Student: An aspartate sits on a strand beside two phenylalanines in the site on our target, the bacterial CRISPR-associated endoribonuclease Cas2.

The target sequence is: MRVLLFFDLPMETPKERYFYNRFRRSLLKEGFIMQQKSVYTKLALNSSSVNLIKSRIKKDLPPNGLVQVLVVTERQFSSVDTFIGEVHYSNLDSTDRLIIL

The starting nanobody is: QVQLQESGGGLVQAGGSLRLSCAASGSIAGLSRLGWYRQAPGKLRELVAAIYQNGNTRYADSVKGRFTISRDNAKNTVYLQMNSLKAEDTAVYYCNARRLSLAGMSEYWGQGTQVTVSS

A model of the two together, with the target as the first chain:
């Protein structure tokens, strides 16, 4: 299993930038890998590991903004185009992909 | 690609009200954040209000209690209700949208609409 974490956090004030950086560092300490800016992933062995990961994230949530978590299989993660967009079997390496859920 | 078009700007008397609209070229339901920025001449662009996909809102301290952001997903439109307007609210107001994907965060901007508050 792979835990995907997306966030959109305010950064307009020094206080908001502090919480932004604190949350990002917390993710790295928990073993998340940055895939892109605001997109982090972590490998999880089972559902119990996923629940523990979610619990740890909740403890360090910033006071405002959006944090989203999606759990996928390793097969779904390796086949991102099929998961995130049109139903096509494609290994695109473009960052211009659309997500249509 | 999301295209944004602002409307509803204009000249308004201090203490008055104005409602800005921002029409999107597609669905706004999946966007992570919709917001309004403003820029007065010679000043940096600043966030006025934002509404996140989960319904959470964020306002600049200077507009709290006077401005309200809202959205209508059926009309693909985001609104800014501006009450108790002051001269310092005079600016070009820009609609902004953000989308999260595995490719990261994408950001989209409108052309802006002028708001002028007279005494």
């Amino acid at each position: 299993m792979r835990v995907l974490l997306f966030f959109d956090l305010p950064m307009e004030t020094p206080k908001e930038r502090y919480f932004y950086n604190r949350f990002r560092r917390s993710l790295l300490k928990e073993g998340f890998i940055m895939q892109q800016k605001s997109v982090y992933t972590k490998l999880a062995l089972n559902s119990s590991s996923v629940n523990l990961i979610k619990s740890r994230i909740k403890k360090d949530l910033p006071p405002n903004g959006l944090v989203q978590v999606l759990v996928v299989t390793e097969r779904q993660f390796s086949s991102v185009d099929t998961f995130i967009g049109e139903v096509h079997y494609s290994n695109l390496d473009s960052t211009d992909r659309l997500i249509i859920l | 690609q999301v295209q944004l078009q602002e409307s509803g700007g204009g000249l308004v008397q201090a203490g008055g009200s104005l409602r800005l609209s921002c029409a999107a070229s597609g669905s706004i339901a999946g966007l992570s954040r919709l917001g309004w920025y403003r820029q007065a001449p010679g000043k940096l662009r600043e966030l006025v209000a934002a509404i996140y996909q989960n319904g959470n809102t964020r306002y600049a301290d200077s507009v709290k209690g006077r401005f309200t952001i809202s959205r209508d997903n059926a009309k693909n439109t985001v609104y800014l209700q501006m009450n108790s307007l002051k001269a310092e609210d005079t600016a070009v107001y820009y609609c902004n949208a953000r989308r999260l994907s595995l490719a990261g965060m994408s950001e989209y901007w409108g052309q802006g609409t002028q708001v002028t508050v007279s005494s």

Tutor: That is the target's Asp8, numbering sequentially along each chain rather than by an antibody scheme. Structures and binding changes here all come from computation, not measurement. Each candidate edits the nanobody and is compared with the template, the best design so far.

Student: Take leucine in place of Tyr52, a CDR2 residue lying against the target's Asp8, Gly65 and Leu66. Where does that stand?

Tutor: Far behind the template in predicted binding, with no reliable pose. Leucine probably cannot cover the surface the ring spans.

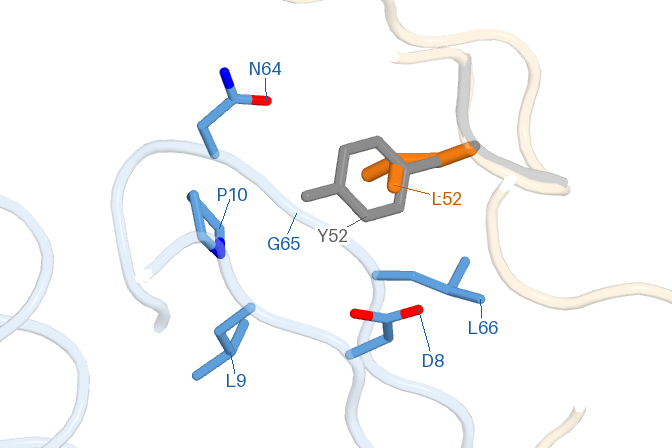
Leucine (orange) in place of Tyr52 (gray), laid onto the template's pose near target Asp8, Gly65 and Leu66 (blue). Here and below, any dashes link polar atoms that lie close in one sampled model; the discussion ignores those that don't recur across predictions.

Student: In CDR3, Leu100 touches target Phe6 and Phe7, and Leu102 touches Phe6 and Val80. With lysine and phenylalanine respectively, predicted binding stays about equal. True or false?

Tutor: False; it is far worse, and the placement is uncertain. A charge among aromatic rings may be costly, but the edits cannot be separated.

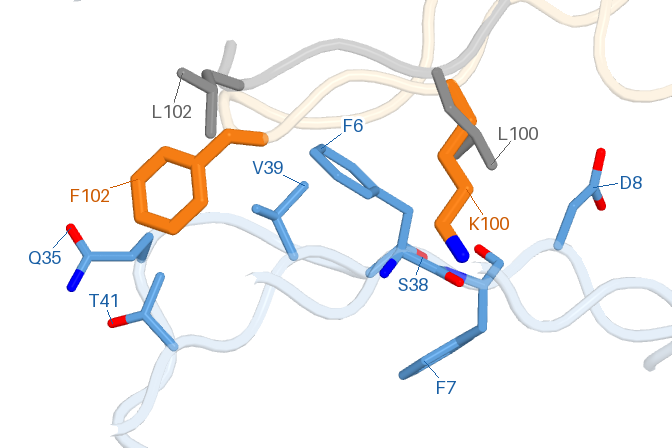
Lysine in place of Leu100 and phenylalanine in place of Leu102, laid onto the template's pose near target Phe6 and Phe7.

Student: Would tyrosine in place of Leu100, with serine in place of CDR2's Asn56, bind less well? Asn56 grazes target Asn64 and Gly65.

Tutor: Yes, far less well by prediction, without a dependable pose. Tyrosine may crowd the phenylalanines, though serine could contribute.

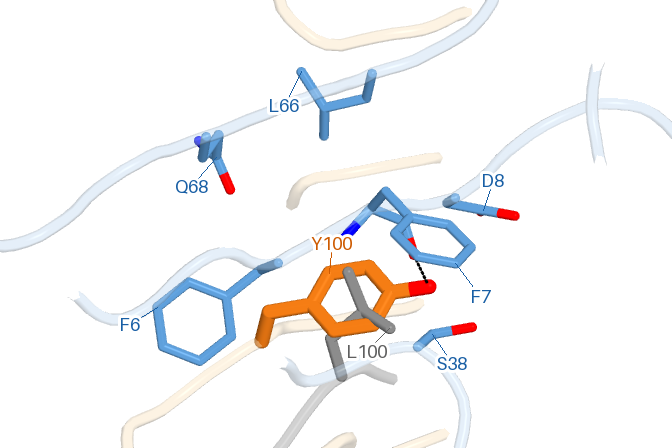
Tyrosine in place of Leu100, near target Phe6 and Phe7.

Student: CDR1's Ser32 hydrogen-bonds to target Asp8. Should asparagine there, plus phenylalanine in place of Leu100, leave binding intact?

Tutor: Expect a large change for the worse, and no convincing pose. Both side chains grow, so either might be cramped.

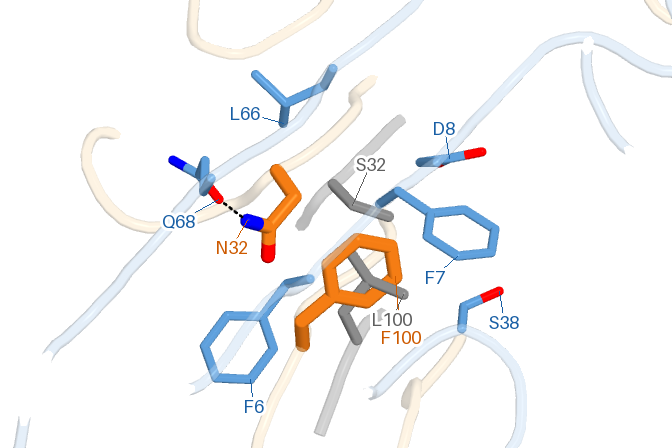
Asparagine in place of Ser32 and phenylalanine in place of Leu100, near target Phe6, Phe7 and Asp8.

Student: Should I prioritize tyrosine in place of that Ser32, alone?

Tutor: No; predicted binding falls sharply and the pose becomes unreliable. Tyrosine keeps a hydroxyl, but probably holds it too far out for Asp8.

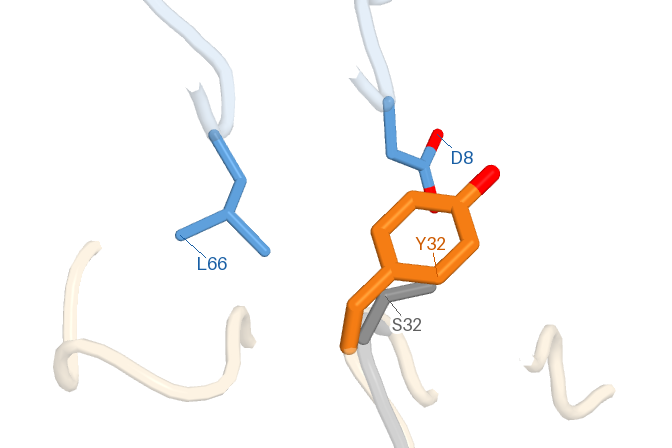
Tyrosine in place of Ser32, laid onto the template's pose near target Asp8 and Leu66.

Student: Does histidine in place of Leu102, by target Phe6 and Val80, make a stronger binder?

Tutor: No, a far weaker one in the model, with no settled placement. A polar ring likely suits this greasy patch poorly.

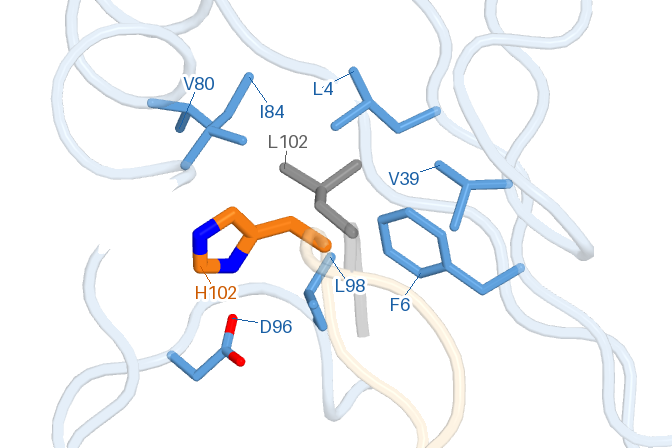
Histidine in place of Leu102, near target Leu4, Phe6 and Val80.

Student: In CDR2, Gln53 hydrogen-bonds to target Gln68, and Thr57 brushes Asn64. Where do leucine in place of Gln53 and isoleucine in place of Thr57 put us?

Tutor: Ahead in predicted binding, so this becomes the template. Leu53 rests on target Leu66, and Ile57 makes a backbone hydrogen bond with Asn64. The nanobody's Asn56 also bonds to Gly65's backbone, and its Leu100 reaches Asp8. The loop may sit more snugly, though neither edit earns credit alone.

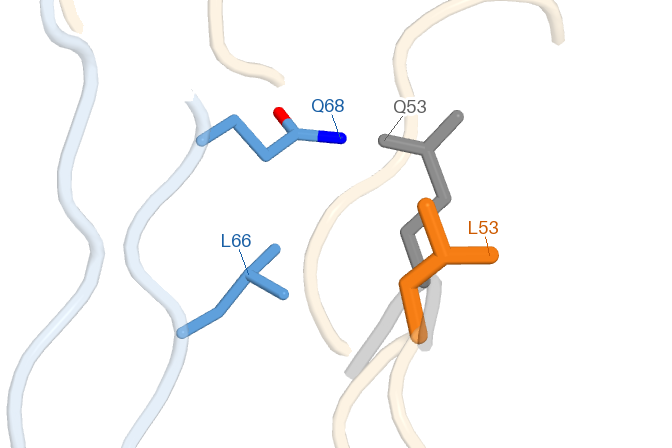
Leucine in place of Gln53, near target Leu66 and Gln68.

Student: CDR3's Arg99 skims target Asp93, and Met105 lies against Asp8. With tyrosine in place of Arg99 and phenylalanine in place of Met105, binding is about equal. True?

Tutor: False; it is predicted to be far worse. Tyr99 finds no lasting contact, and Phe105 only grazes target Asp8 and Lys37. Lost charge and poorer packing could both matter.

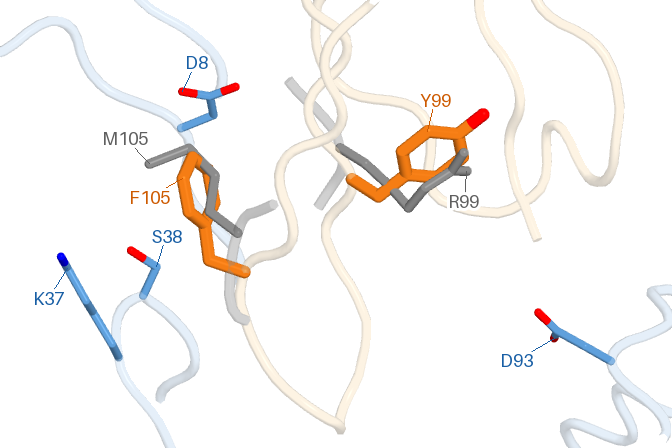
Tyrosine in place of Arg99 and phenylalanine in place of Met105, near target Asp8, Lys37 and Asp93.

Student: Would asparagine in place of Arg99, by itself, bind less well?

Tutor: Yes, plainly less well in the model. Asn99 has no consistent partner. Arginine may offer attraction to Asp93 despite hardly touching it.

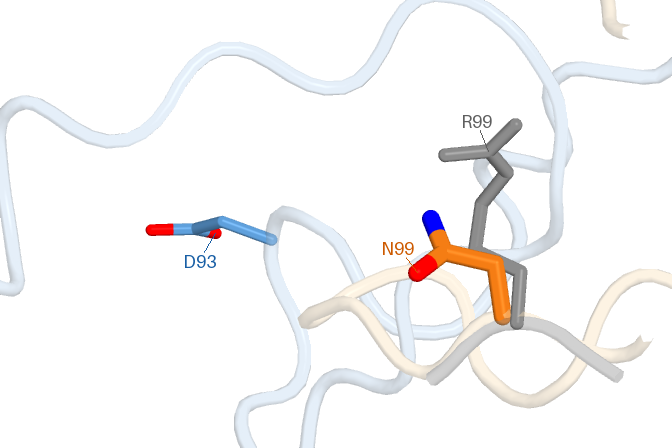
Asparagine in place of Arg99, near target Asp93.

Student: Leu53 contacts target Leu66, and Leu102 now contacts Leu4 and Phe6. Should valine and phenylalanine, respectively, leave binding intact?

Tutor: Expect it to worsen greatly. Val53 retains Leu66, while Phe102 shifts to target Gln35, Val39, Phe77 and Val80. The nanobody's Arg33 gains packing on Asp8 as Ser32 loses it. Leaving Phe6 might hurt, but valine is not ruled out.

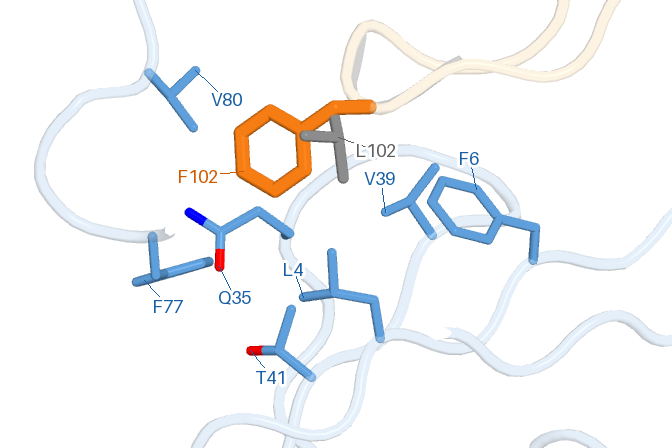
Phenylalanine in place of Leu102, near target Phe6, Gln35, Val39, Phe77 and Val80.

Student: Should I prioritize tryptophan in place of Leu100 with proline in place of Ser101? Leu100 meets target Phe6, Phe7 and Asp8; Ser101 brushes Phe6 and Val39.

Tutor: No; computed binding drops steeply, leaving no trustworthy pose. Tryptophan may be too bulky, or proline may distort CDR3.

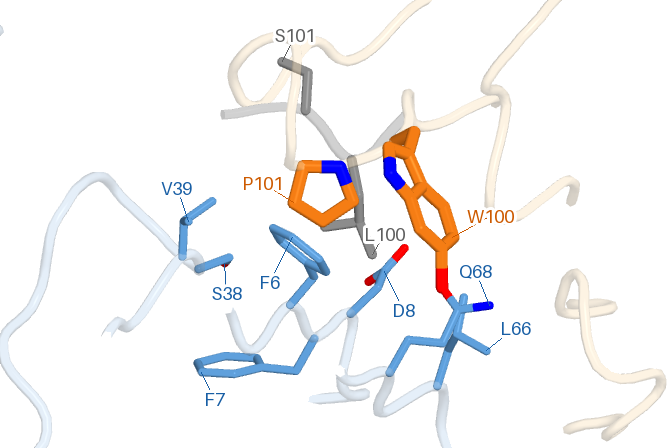
Tryptophan in place of Leu100 and proline in place of Ser101, near target Phe6, Phe7 and Val39.

Student: CDR2's Arg58 lies against target Glu12 and Glu16, forming a salt bridge with the latter. Does tryptophan in its place make a stronger binder?

Tutor: Yes, far stronger by prediction, and it becomes the template. Trp58 packs against both glutamates, adds target Pro10 and hydrogen-bonds to Glu16. Broad packing with a polar bond apparently outweighs the salt bridge.

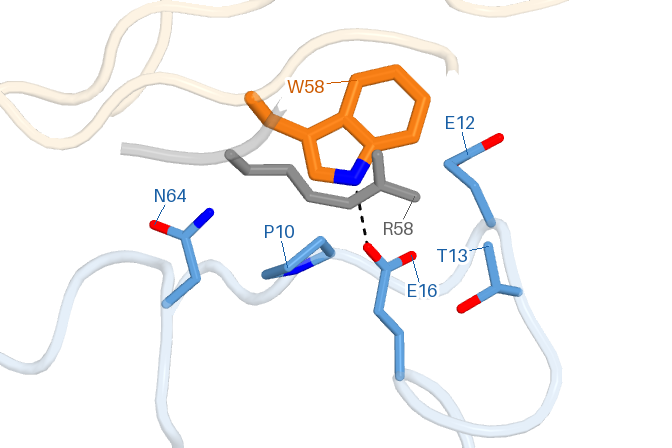
Tryptophan in place of Arg58, near target Pro10, Glu12 and Glu16.

Student: CDR1's Gly30 has no regular contact, while CDR3's Arg98 forms a salt bridge with target Asp8. Where do arginine in place of Gly30 and tyrosine in place of Arg98 stand?

Tutor: Far behind in the prediction, with an uncertain pose. Losing Asp8's charged partner is a plausible cause, though replacing glycine could also strain CDR1.

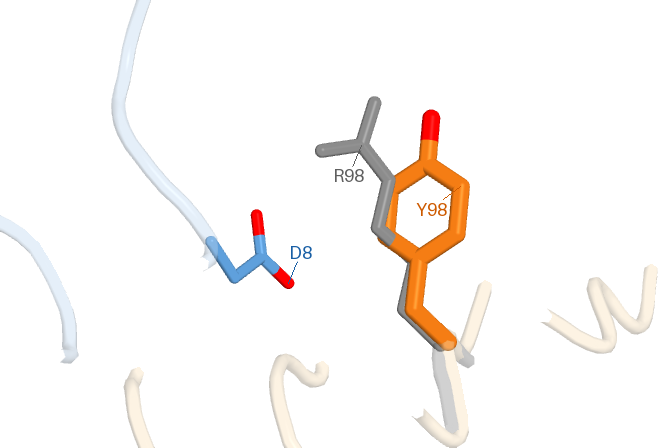
Tyrosine in place of Arg98, laid onto the template's pose near target Asp8.

Student: Tyr52 covers target Asp8, Gly65 and Leu66; Ser101 skims Phe6 and Val39. Phenylalanine in place of Tyr52 with asparagine in place of Ser101 binds about equally. True?

Tutor: False; modelled binding is far worse. Both keep those neighbours, and the nanobody's Arg33 gains contact with Asp8, so the contacts don't explain it.

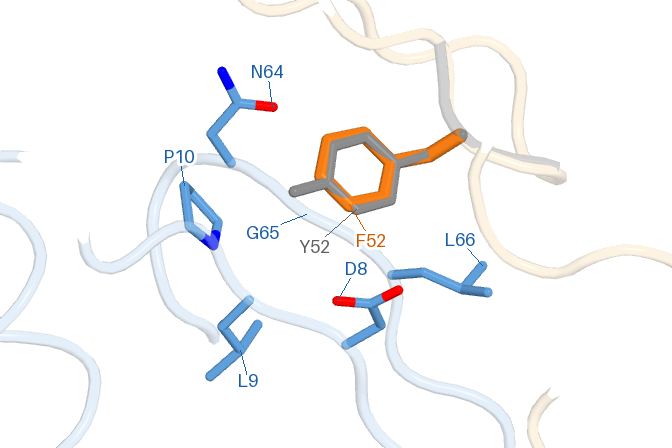
Phenylalanine in place of Tyr52, near target Asp8, Gly65 and Leu66.

Student: Would tryptophan in place of Leu102 with isoleucine in place of Met105 bind less well? Here Leu102 touches target Phe6 and Val80, and Met105 touches Asp8.

Tutor: No, it is predicted to bind better, and becomes the template. Trp102 keeps Phe6 and reaches target Leu4, Gln35, Val39, Thr41, Phe77, Ile84 and Tyr89. Ile105 keeps Asp8 and adds Ser38. Tryptophan may fill this largely hydrophobic pocket as histidine and phenylalanine do not, but isoleucine could share the credit.

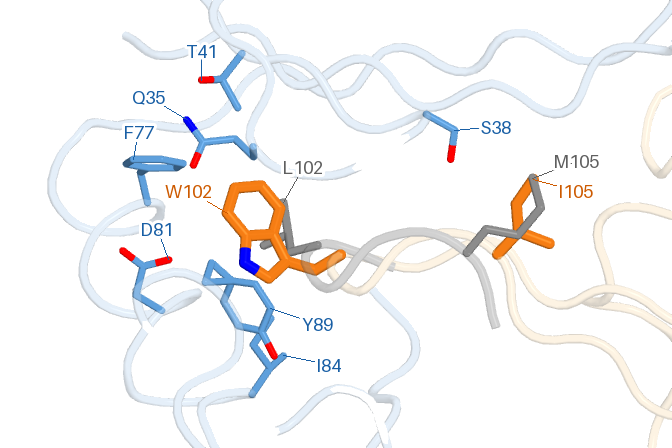
Tryptophan in place of Leu102 and isoleucine in place of Met105, near target Gln35, Ser38, Phe77, Ile84 and Tyr89.

Student: Should phenylalanine in place of Leu53, on target Leu66, and threonine in place of Ser101, near Phe6 and Val39, leave binding intact?

Tutor: Expect a large loss. Thr101 keeps serine's faint contacts, Phe53 merely brushes target Leu66 and Gln68, and the nanobody's Ile57 loses its backbone bond to Asn64. The ring may displace CDR2, though threonine could also hurt.

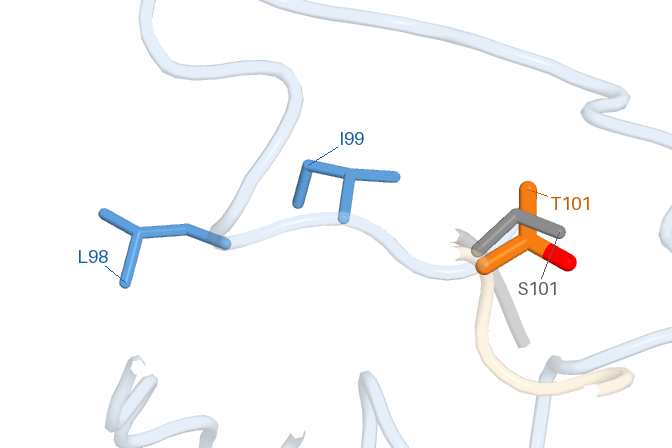
Threonine in place of Ser101, near target Leu98 and Ile99.

Student: Should I prioritize isoleucine in place of that lightly touching Ser101, alone?

Tutor: No; predicted binding falls a long way, with no reliable pose. Serine's slight contacts don't explain this; perhaps the loop needs a small residue here.

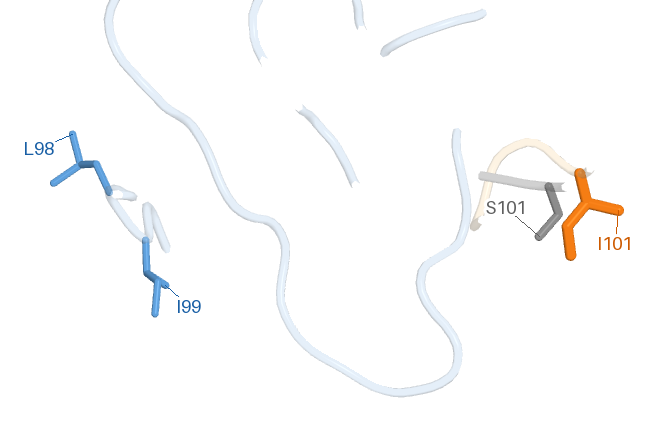
Isoleucine in place of Ser101, near target Leu98 and Ile99.

Student: Which design comes out best overall?

Tutor: The one carrying Leu53, Ile57, Trp58, Trp102 and Ile105. Its modelled interface is confident, and its predicted binding far exceeds the starting nanobody's.

Its sequence is: QVQLQESGGGLVQAGGSLRLSCAASGSIAGLSRLGWYRQAPGKLRELVAAIYLNGNIWYADSVKGRFTISRDNAKNTVYLQMNSLKAEDTAVYYCNARRLSWAGISEYWGQGTQVTVSS

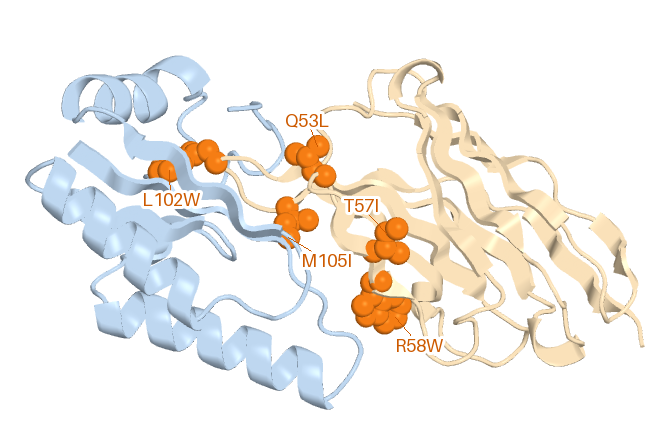
The final complex, with the target pale blue, the nanobody pale orange and side chains that differ from the start as orange spheres.

Student: So what does this target want from a binder?

Tutor: Around the target's Asp8, the predictions favor the nanobody's small hydrogen-bonding Ser32, charged Arg98 and aromatic Tyr52. They favor leucine at 100 against target Phe6 and Phe7, and tryptophan at 102 in the adjoining pocket, accompanied by isoleucine at 105. In CDR2, they favor Leu53 on target Leu66 together with Ile57, backbone hydrogen bonds to Asn64 and Gly65, and especially Trp58 across Pro10, Glu12 and Glu16.

They argue against tyrosine at nanobody position 32, leucine at 52, histidine at 102, and replacing Arg99 or Ser101, however slight their contacts look. Lysine and aromatic rings at 100 also fare badly, though always alongside another edit.